Designing a minibinder against acyl carrier protein

The target was acyl carrier protein: MRVEISEKVIQLFVDIIGFIDRSEVTEQTDFIHDYDIIDDDLTCFVMQIKWQFKLQATQEDWDRITTIEQIVDLIVQRRSSPL

The starting minibinder was: SGNETPEELREELEELIEEAYELIAEIEEFEPEPAELKFMRDVYALVGRLKVKVKMARRMPVREAVEMMRRVANILRSIVKALDEIKAEKEARR

A model of the two together, with the target as the first chain:
């Protein structure tokens, strides 16, 4: 379950950014600082994560997050507490 | 890819934008659920901003314009894929 979520998150990131090699991306990737992404990349990424995983998350949740591991942890945490 | 001319890239972007709007309209005919409707509204707003960026690229130096249009194309392809999946799901339920 967690591995599947991690793989989906990484693939979505690679699809949106489009100019990076999937083999370079790991859960330790800092998606804010390791690549020269723009606001529209980030907006799309967050929007699709929330949609694909039916994720309930606030702006405060996102303010603390800079790595793919943290996104995966948030998804796993919130699926365990769907209400 | 990096093989497209600036004009070919611009044409692709226009087609992607039109496809996104068309998919939104088609999905709305299937009476989308509240969560689907929210996602489509957010997508509509983002596509609108990207459309403006593509238009403004005409006033940029060519290298900067091409880079920005490539980034926008990647975002739009991801959006179209997500919308296409929603449409396919709605058609299967119909």
């Amino acid at each position: 379950m967690r591995v599947e979520i991690s793989e989906k998150v990484i693939q979505l990131f690679v699809d949106i950014i489009g100019f990076i090699d999937r083999s370079e991306v790991t859960e330790q990737t800092d998606f804010i600082h390791d690549y020269d992404i723009i606001d529209d990349d980030l907006t799309c990424f967050v929007m699709q994560i929330k949609w694909q995983f039916k994720l309930q998350a606030t702006q405060e949740d996102w303010d603390r997050i800079t790595t793919i591991e943290q996104i995966v942890d948030l998804i796993v945490q919130r699926r365990s507490s769907p209400l | 890819s990096g093989n497209e001319t600036p004009e070919e890239l611009r044409e692709e972007l226009e087609e992607l934008i039109e496809e996104a709007y068309e998919l939104i309209a088609e999905i709305e005919e299937f009476e989308p659920e509240p969560a689907e409707l929210k996602f489509m509204r957010d997508v509509y707003a983002l596509v609108g901003r990207l459309k403006v960026k593509v238009k403004m690229a005409r006033r940029m130096p060519v290298r900067e314009a091409v880079e920005m249009m490539r980034r926008v194309a990647n975002i739009l392809r991801s959006i179209v894929k997500a919308l296409d999946e929603i449409k396919a799901e709605k058609e299967a339920r119909r």

Every structure and outcome described here came from a computer prediction rather than a measurement.

Our model estimated that the first candidate, N74Y+S78T, boosted binding. Both positions lay on the binder's third helix. Asn74 had hydrogen-bonded to the backbone of target Ile17, whereas Tyr74 bonded to the backbone of neighboring Gly18 and lay against it. Glycine has no side chain, which can leave room for a flat ring. Thr78 kept the serine's hydrogen bond to target Gln48 and, with its extra methyl group, also rested against target Asp15 and Ile16. Binder Lys81 lost its salt bridge to target Asp15. Neither mutation could be credited separately, and both passed into the template, the best design so far and the basis for the next candidate.

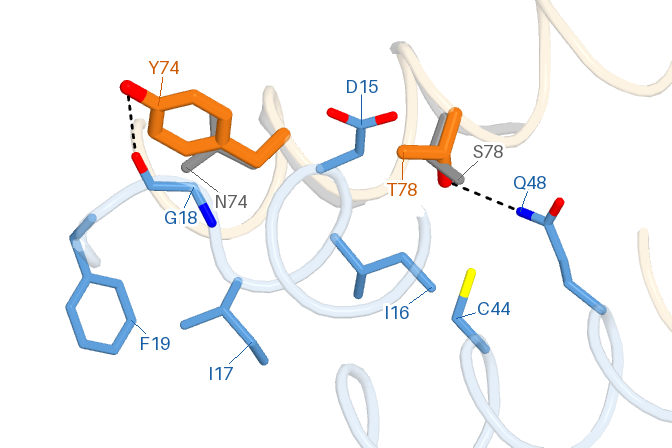
N74Y+S78T is shown near target Asp15, Ile16, Ile17, Gly18 and Gln48, with old side chains gray, new ones orange and target residues blue. The close-ups each come from a single predicted structure, whose polar contacts are dashed; some don't hold up in repeat predictions, and the text doesn't count them.

Binding was evaluated for I86V, which was predicted to neither help nor hurt. The smaller valine, on the third helix, still touched target Trp51, suggesting that isoleucine's extra carbon was dispensable. Elsewhere, binder Asp42 gained a salt bridge to target Lys50 and binder Arg71 let go of target Asp36, among other shifts. The template kept Ile86.

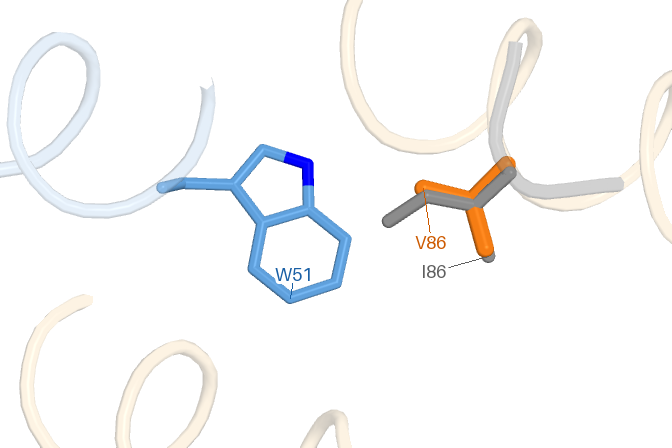
I86V is shown beside target Trp51.

The binder bearing R59K was predicted to engage the target about as tightly as the template. This exchange of one positive side chain for another fell in a loop, where neither made lasting contact with the target. It was not carried forward.

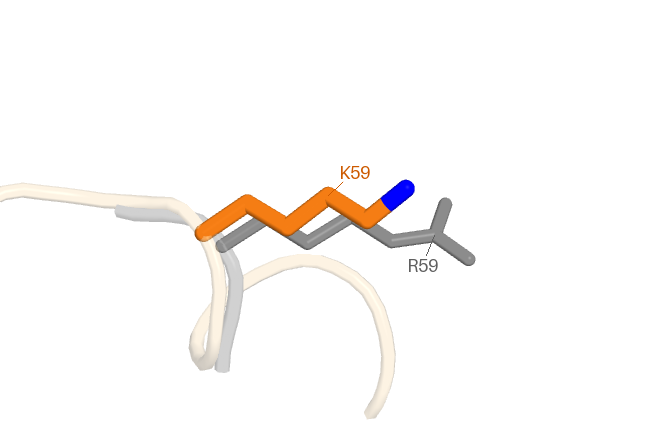
R59K is shown with no target residue near enough to draw.

Our model estimated that E36D greatly diminished binding. Glu36, on the binder's second helix, had lain against target Trp51, but aspartate, shorter by one methylene, hardly reached the ring. Since the charge was unchanged, length probably mattered, although contacts also rearranged elsewhere along the second and third helices. Glu36 stayed.

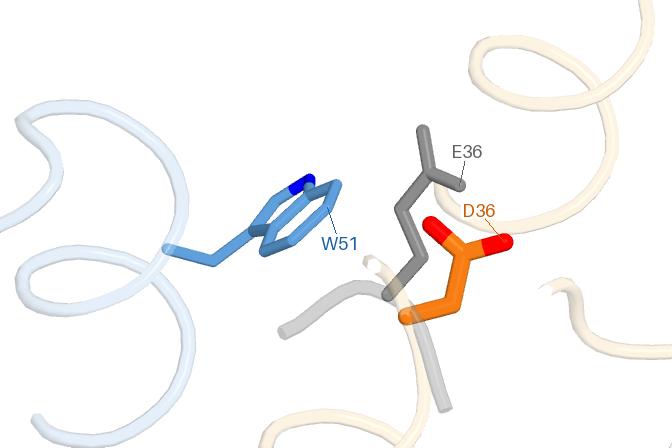
E36D is shown beside target Trp51.

Binding was evaluated for I75T, which hurt it in the prediction. Ile75, on the binder's third helix, had fitted against target Asp40, Asp41 and Cys44. Threonine kept the Cys44 contact and hydrogen-bonded to Asp41 but no longer touched Asp40, while binder Ile79 also came against target Cys44. The new contacts apparently did not make up for the lost packing, and the template was unchanged.

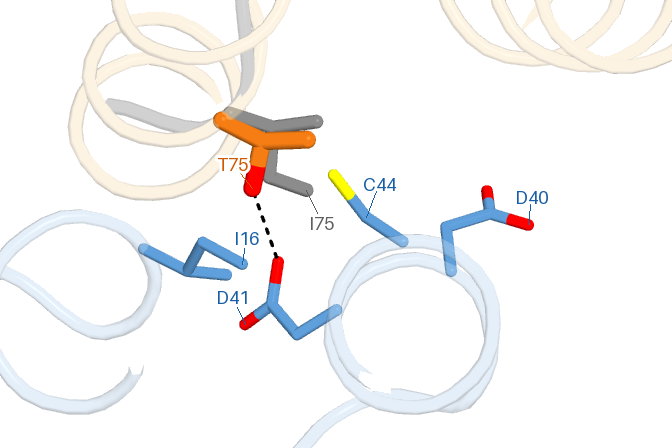
I75T is shown with target Ile16, Asp40, Asp41 and Cys44.

The candidate bearing I75N+I86V was predicted to engage the target less tightly than the template. Like threonine, Asn75 hydrogen-bonded to target Asp41 and touched Cys44, while Val86 remained on target Trp51. The binder's second helix gained contacts with target Thr43 and Lys50, but its Arg71 and Tyr74 lost polar bonds. Because I86V alone had been neutral, the cost seemed to come from Asn75 or from the combination. The pair was set aside.

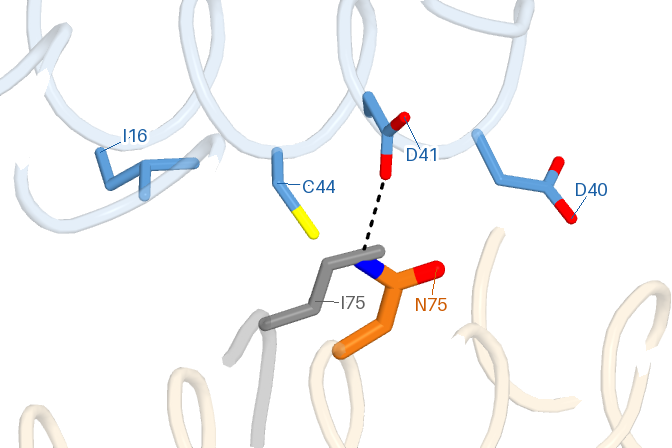
I75N is shown with target Ile16, Asp40, Asp41 and Cys44.

Our model estimated that R71E+Y74F sharply diminished binding. The candidate could not be placed reliably on the target, so only the old contacts offered clues. On the third helix, Arg71 had formed salt bridges with target Asp36 and Asp41 and leaned on Phe19 and Ile38. A glutamate there would probably be repelled by those aspartates. Phenylalanine, meanwhile, lacked the hydroxyl of Tyr74, which had bonded to the backbone of target Gly18. Either change could have contributed, and neither was kept.

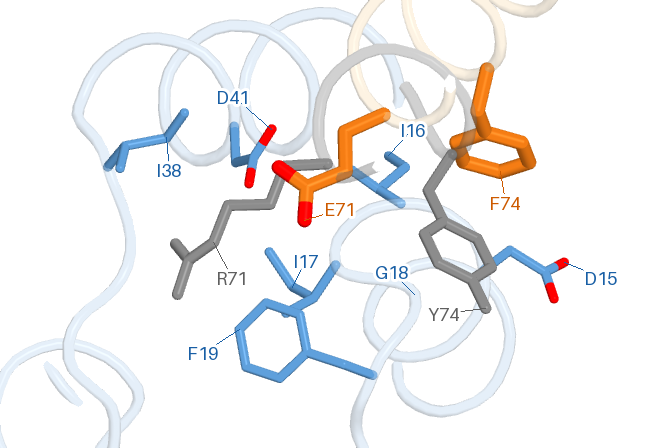
R71E+Y74F is shown near target Gly18, Phe19, Ile38 and Asp41.

Binding was evaluated for I86L, which made no appreciable difference to the prediction. Leucine met target Trp51 just as isoleucine and valine had, so this contact seemed indifferent to the exact shape of an aliphatic side chain. The template again kept Ile86.

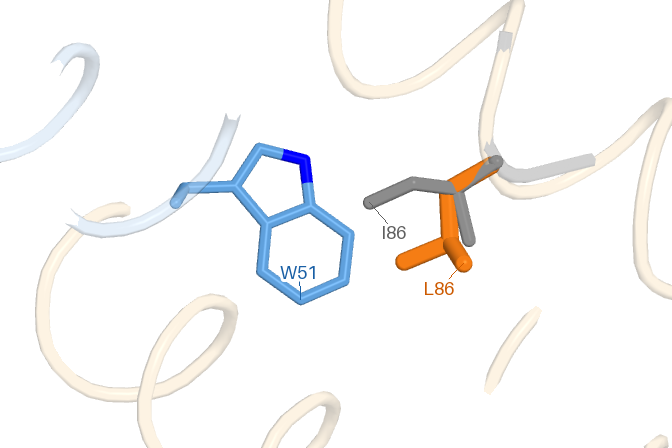
I86L is shown beside target Trp51.

The binder bearing P6E was predicted to engage the target more tightly than the template. Position 6 lay on the binder's first helix and had no persistent contact with the target before or after. On the second helix, Asp42 gained a salt bridge to target Lys50, and Leu46 and Arg49 reached target Thr43. On the third, Arg71 lost its bonds to target Asp36, and Tyr74 its bond to target Gly18. The same shifts had appeared with I75N+I86V, so they did not explain the gain. Replacing proline may have helped the first helix form, but that was only a possibility. Glu6 joined the template.

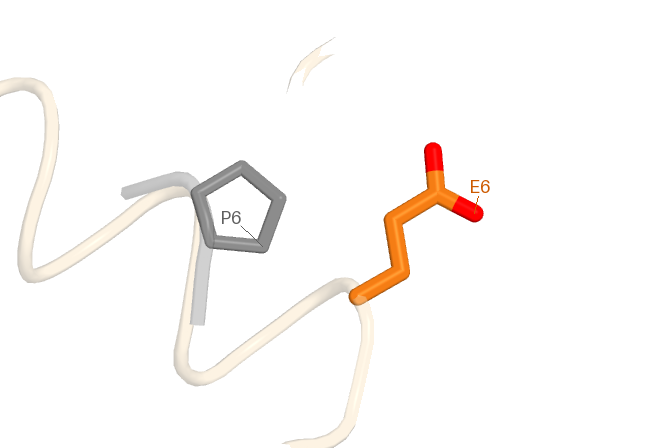
P6E is shown with the old binder laid onto the new pose and no target residue near enough to draw.

Our model estimated that D42Y+A82T greatly diminished binding. On the second helix, Tyr42 gave up the aspartate's salt bridge to target Lys50, spread over target Thr43, Val46 and Met47, and bonded to the Thr43 backbone. On the third, Ala82 had only grazed target Gln48, whereas Thr82 hydrogen-bonded to it and touched target Trp51. However, binder Glu36, Arg71 and Tyr74 came away from target Trp51, Phe19 and Ile17, respectively. The added bulk may have made local contacts at the expense of the wider fit. Both mutations were dropped.

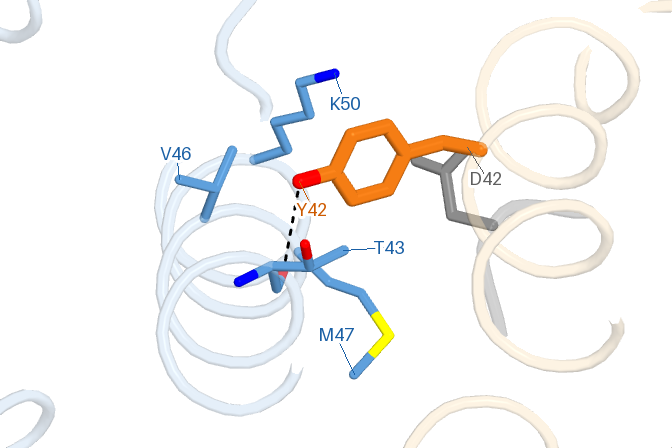
D42Y is shown with target Thr43, Val46, Met47 and Lys50.

Binding was evaluated for I75K, which was predicted to hurt it severely. Lysine might seem a natural partner for target Asp40 and Asp41, but no dependable arrangement of the complex emerged. The space that isoleucine had filled between those residues and target Cys44 was perhaps too confined for a long, charged side chain. The template stood.

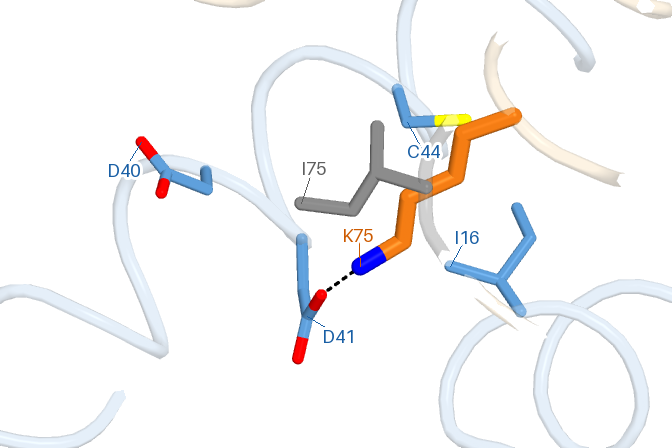
I75K is shown with target Ile16, Asp40, Asp41 and Cys44.

The candidate bearing I75N alone was predicted to engage the target more tightly than the template. Asparagine traded isoleucine's packing against target Asp40 and Asp41 for a hydrogen bond to Asp41, a reasonable pairing of amide and carboxylate, and stayed against target Cys44. Binder Thr78 also settled against target Ile16. Asn75 had made the same contacts in the earlier, poorer candidate, which carried Val86 and Pro6. Its value therefore seemed to depend on the rest of the binder, in a way its own contacts did not explain. Asn75 entered the template.

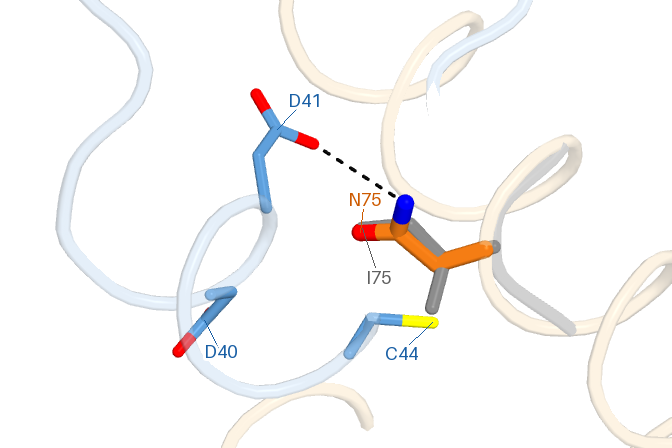
I75N is shown with target Asp40, Asp41 and Cys44.

Our model estimated that L50K+E85D diminished binding by a wide margin. Leu50, on the second helix, had rested against target Asp40, while Glu85, on the third, had only brushed target Gln52. The new complex was too uncertain to interpret. Lysine may have spoiled the packing or crowded positive charge beside binder Arg49 and Lys53, but its effect could not be separated from that of Asp85. Neither was retained.

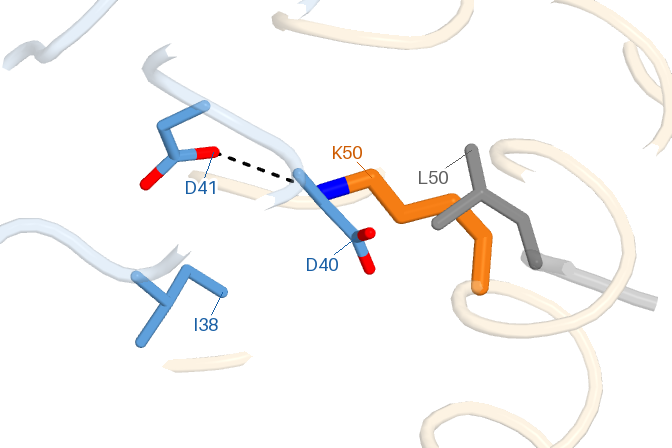
L50K is shown with target Ile38, Asp40 and Asp41.

Binding was evaluated for F39E+R49S, which hurt it badly in the prediction and left the binder's placement unresolved. Both positions lay on the second helix. Phe39 had covered target Met47 and Trp51, a nonpolar surface poorly suited to glutamate. Arg49 had formed a salt bridge to target Asp40 and a hydrogen bond to Thr43, and serine had neither its charge nor its reach. Either loss could have mattered, and the pair was discarded.

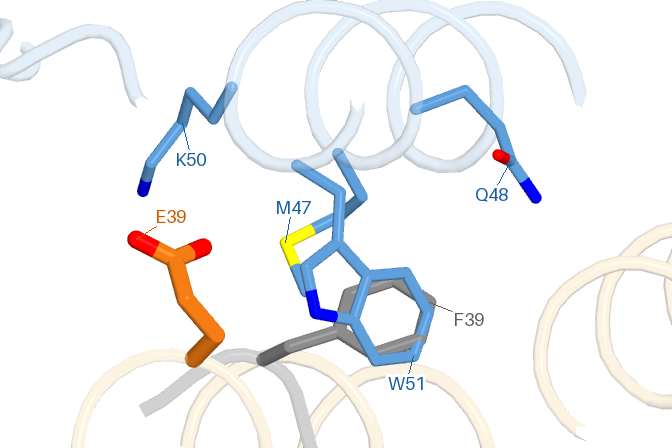
F39E is shown with target Met47, Gln48, Lys50 and Trp51.

The binder bearing N75S was predicted to engage the target far less tightly than the template. No trustworthy complex was obtained, but serine was plausibly too short to bond with target Asp41 while filling the space beside Cys44. Together with the threonine result, this suggested that polarity alone was not enough here. Asn75 stayed.

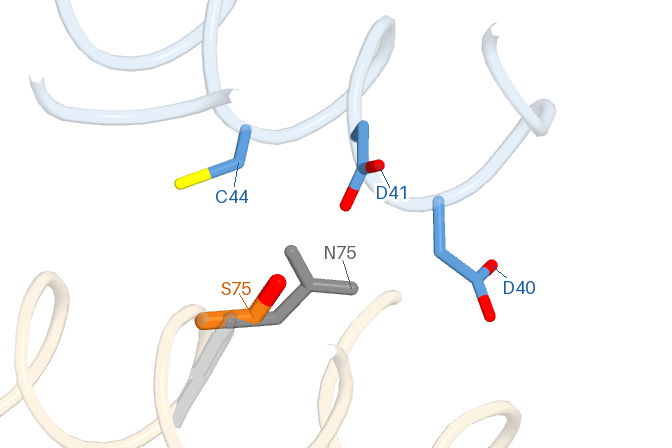
N75S is shown with target Asp40, Asp41 and Cys44.

Our model estimated that L46A greatly diminished binding. From the second helix, Leu46 had nestled among target Asp40, Thr43, Cys44 and Met47. Cutting it back to a methyl group probably left a hollow in the middle of the interface, although the candidate's position was too uncertain to show this. The template kept Leu46.

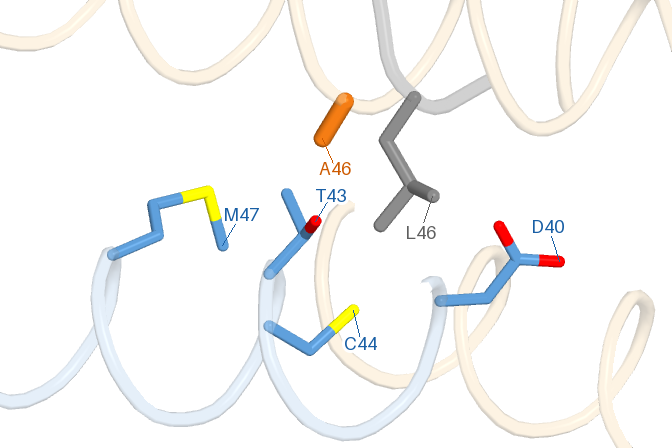
L46A is shown with target Asp40, Thr43, Cys44 and Met47.

Binding was evaluated for R49F, which was predicted to hurt it severely. Again the binder had no reliable placement. Phenylalanine was bulky, but it could reproduce neither arginine's salt bridge to target Asp40 nor its hydrogen bond to target Thr43. With binder Phe39 intact this time, the result suggested that Arg49 mattered on its own account, and it was retained.

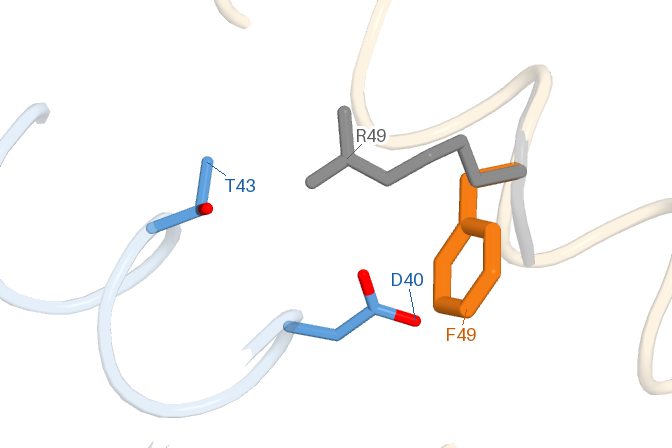
R49F is shown laid onto the earlier design's pose, beside target Asp40 and Thr43.

The candidate bearing Y74R was predicted to engage the target much less tightly than the template. By this stage, Tyr74 bonded to the backbone of target Asp15 and lay across Ile16, Ile17 and Gly18. Arginine bonded to the backbones of target Ile16 and Ile17 but packed only against Ile17. Binder Lys81 recovered its salt bridge to target Asp15, yet binder Arg71 lost target Ile17 and Phe19, and binder Leu46 lost target Thr43. The broad ring apparently suited this surface better than a flexible, charged chain did, and Tyr74 stayed.

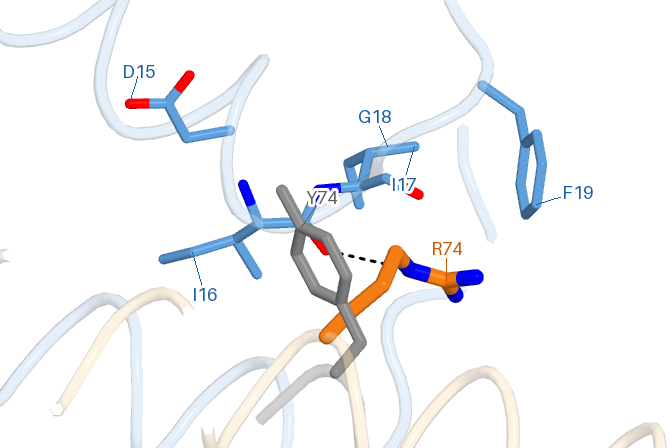
Y74R is shown with target Asp15, Ile16, Ile17, Gly18 and Phe19.

The best design carried P6E+N74Y+I75N+S78T. Its interface was modelled with confidence, and it was predicted to bind far better than the starting design.

Its sequence was: SGNETEEELREELEELIEEAYELIAEIEEFEPEPAELKFMRDVYALVGRLKVKVKMARRMPVREAVEMMRRVAYNLRTIVKALDEIKAEKEARR

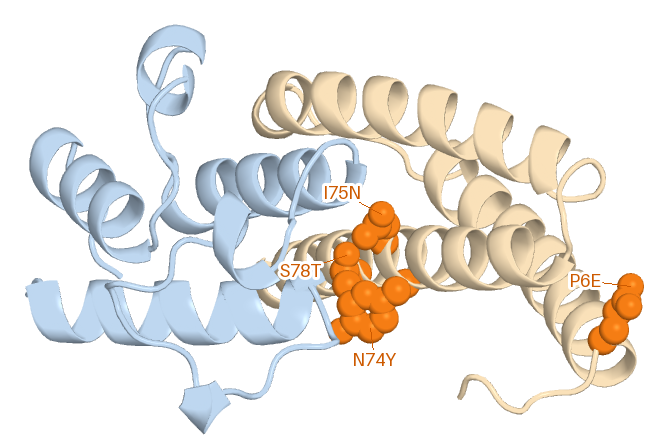
The whole final complex is shown with the target pale blue, the binder pale orange and the side chains that differ from the start as orange spheres.

Against this target, the predictions favored an interface carried by the binder's second and third helices. On the second, they favored a substantial nonpolar side chain, Leu46, against target Cys44 and Met47, the reach of Glu36 toward target Trp51, and the positive, hydrogen-bonding Arg49 facing target Asp40 and Thr43. Binder Phe39 on target Met47 and Trp51, binder Asp42 by target Lys50, and binder Leu50 on target Asp40 also looked worth keeping, though each was changed only alongside another mutation.

On the third helix, the predictions favored an aromatic Tyr74 across target Ile16 to Gly18 and, with support only from paired mutations, a positive Arg71 near target Asp41 and a compact, hydroxyl-bearing Thr78 by target Gln48. Position 75 was selective: asparagine beat isoleucine in a binder carrying Glu6 and Ile86, while threonine, serine and lysine each lost ground. Position 86 accepted isoleucine, leucine or valine, and Glu6 helped from outside the interface. The predictions argued against shortening the side chains at binder positions 36, 46 and 75, removing positive charge opposite the target's aspartates, putting charged residues in place of nonpolar or aromatic ones that packed on the target, and enlarging binder positions 42 and 82 together.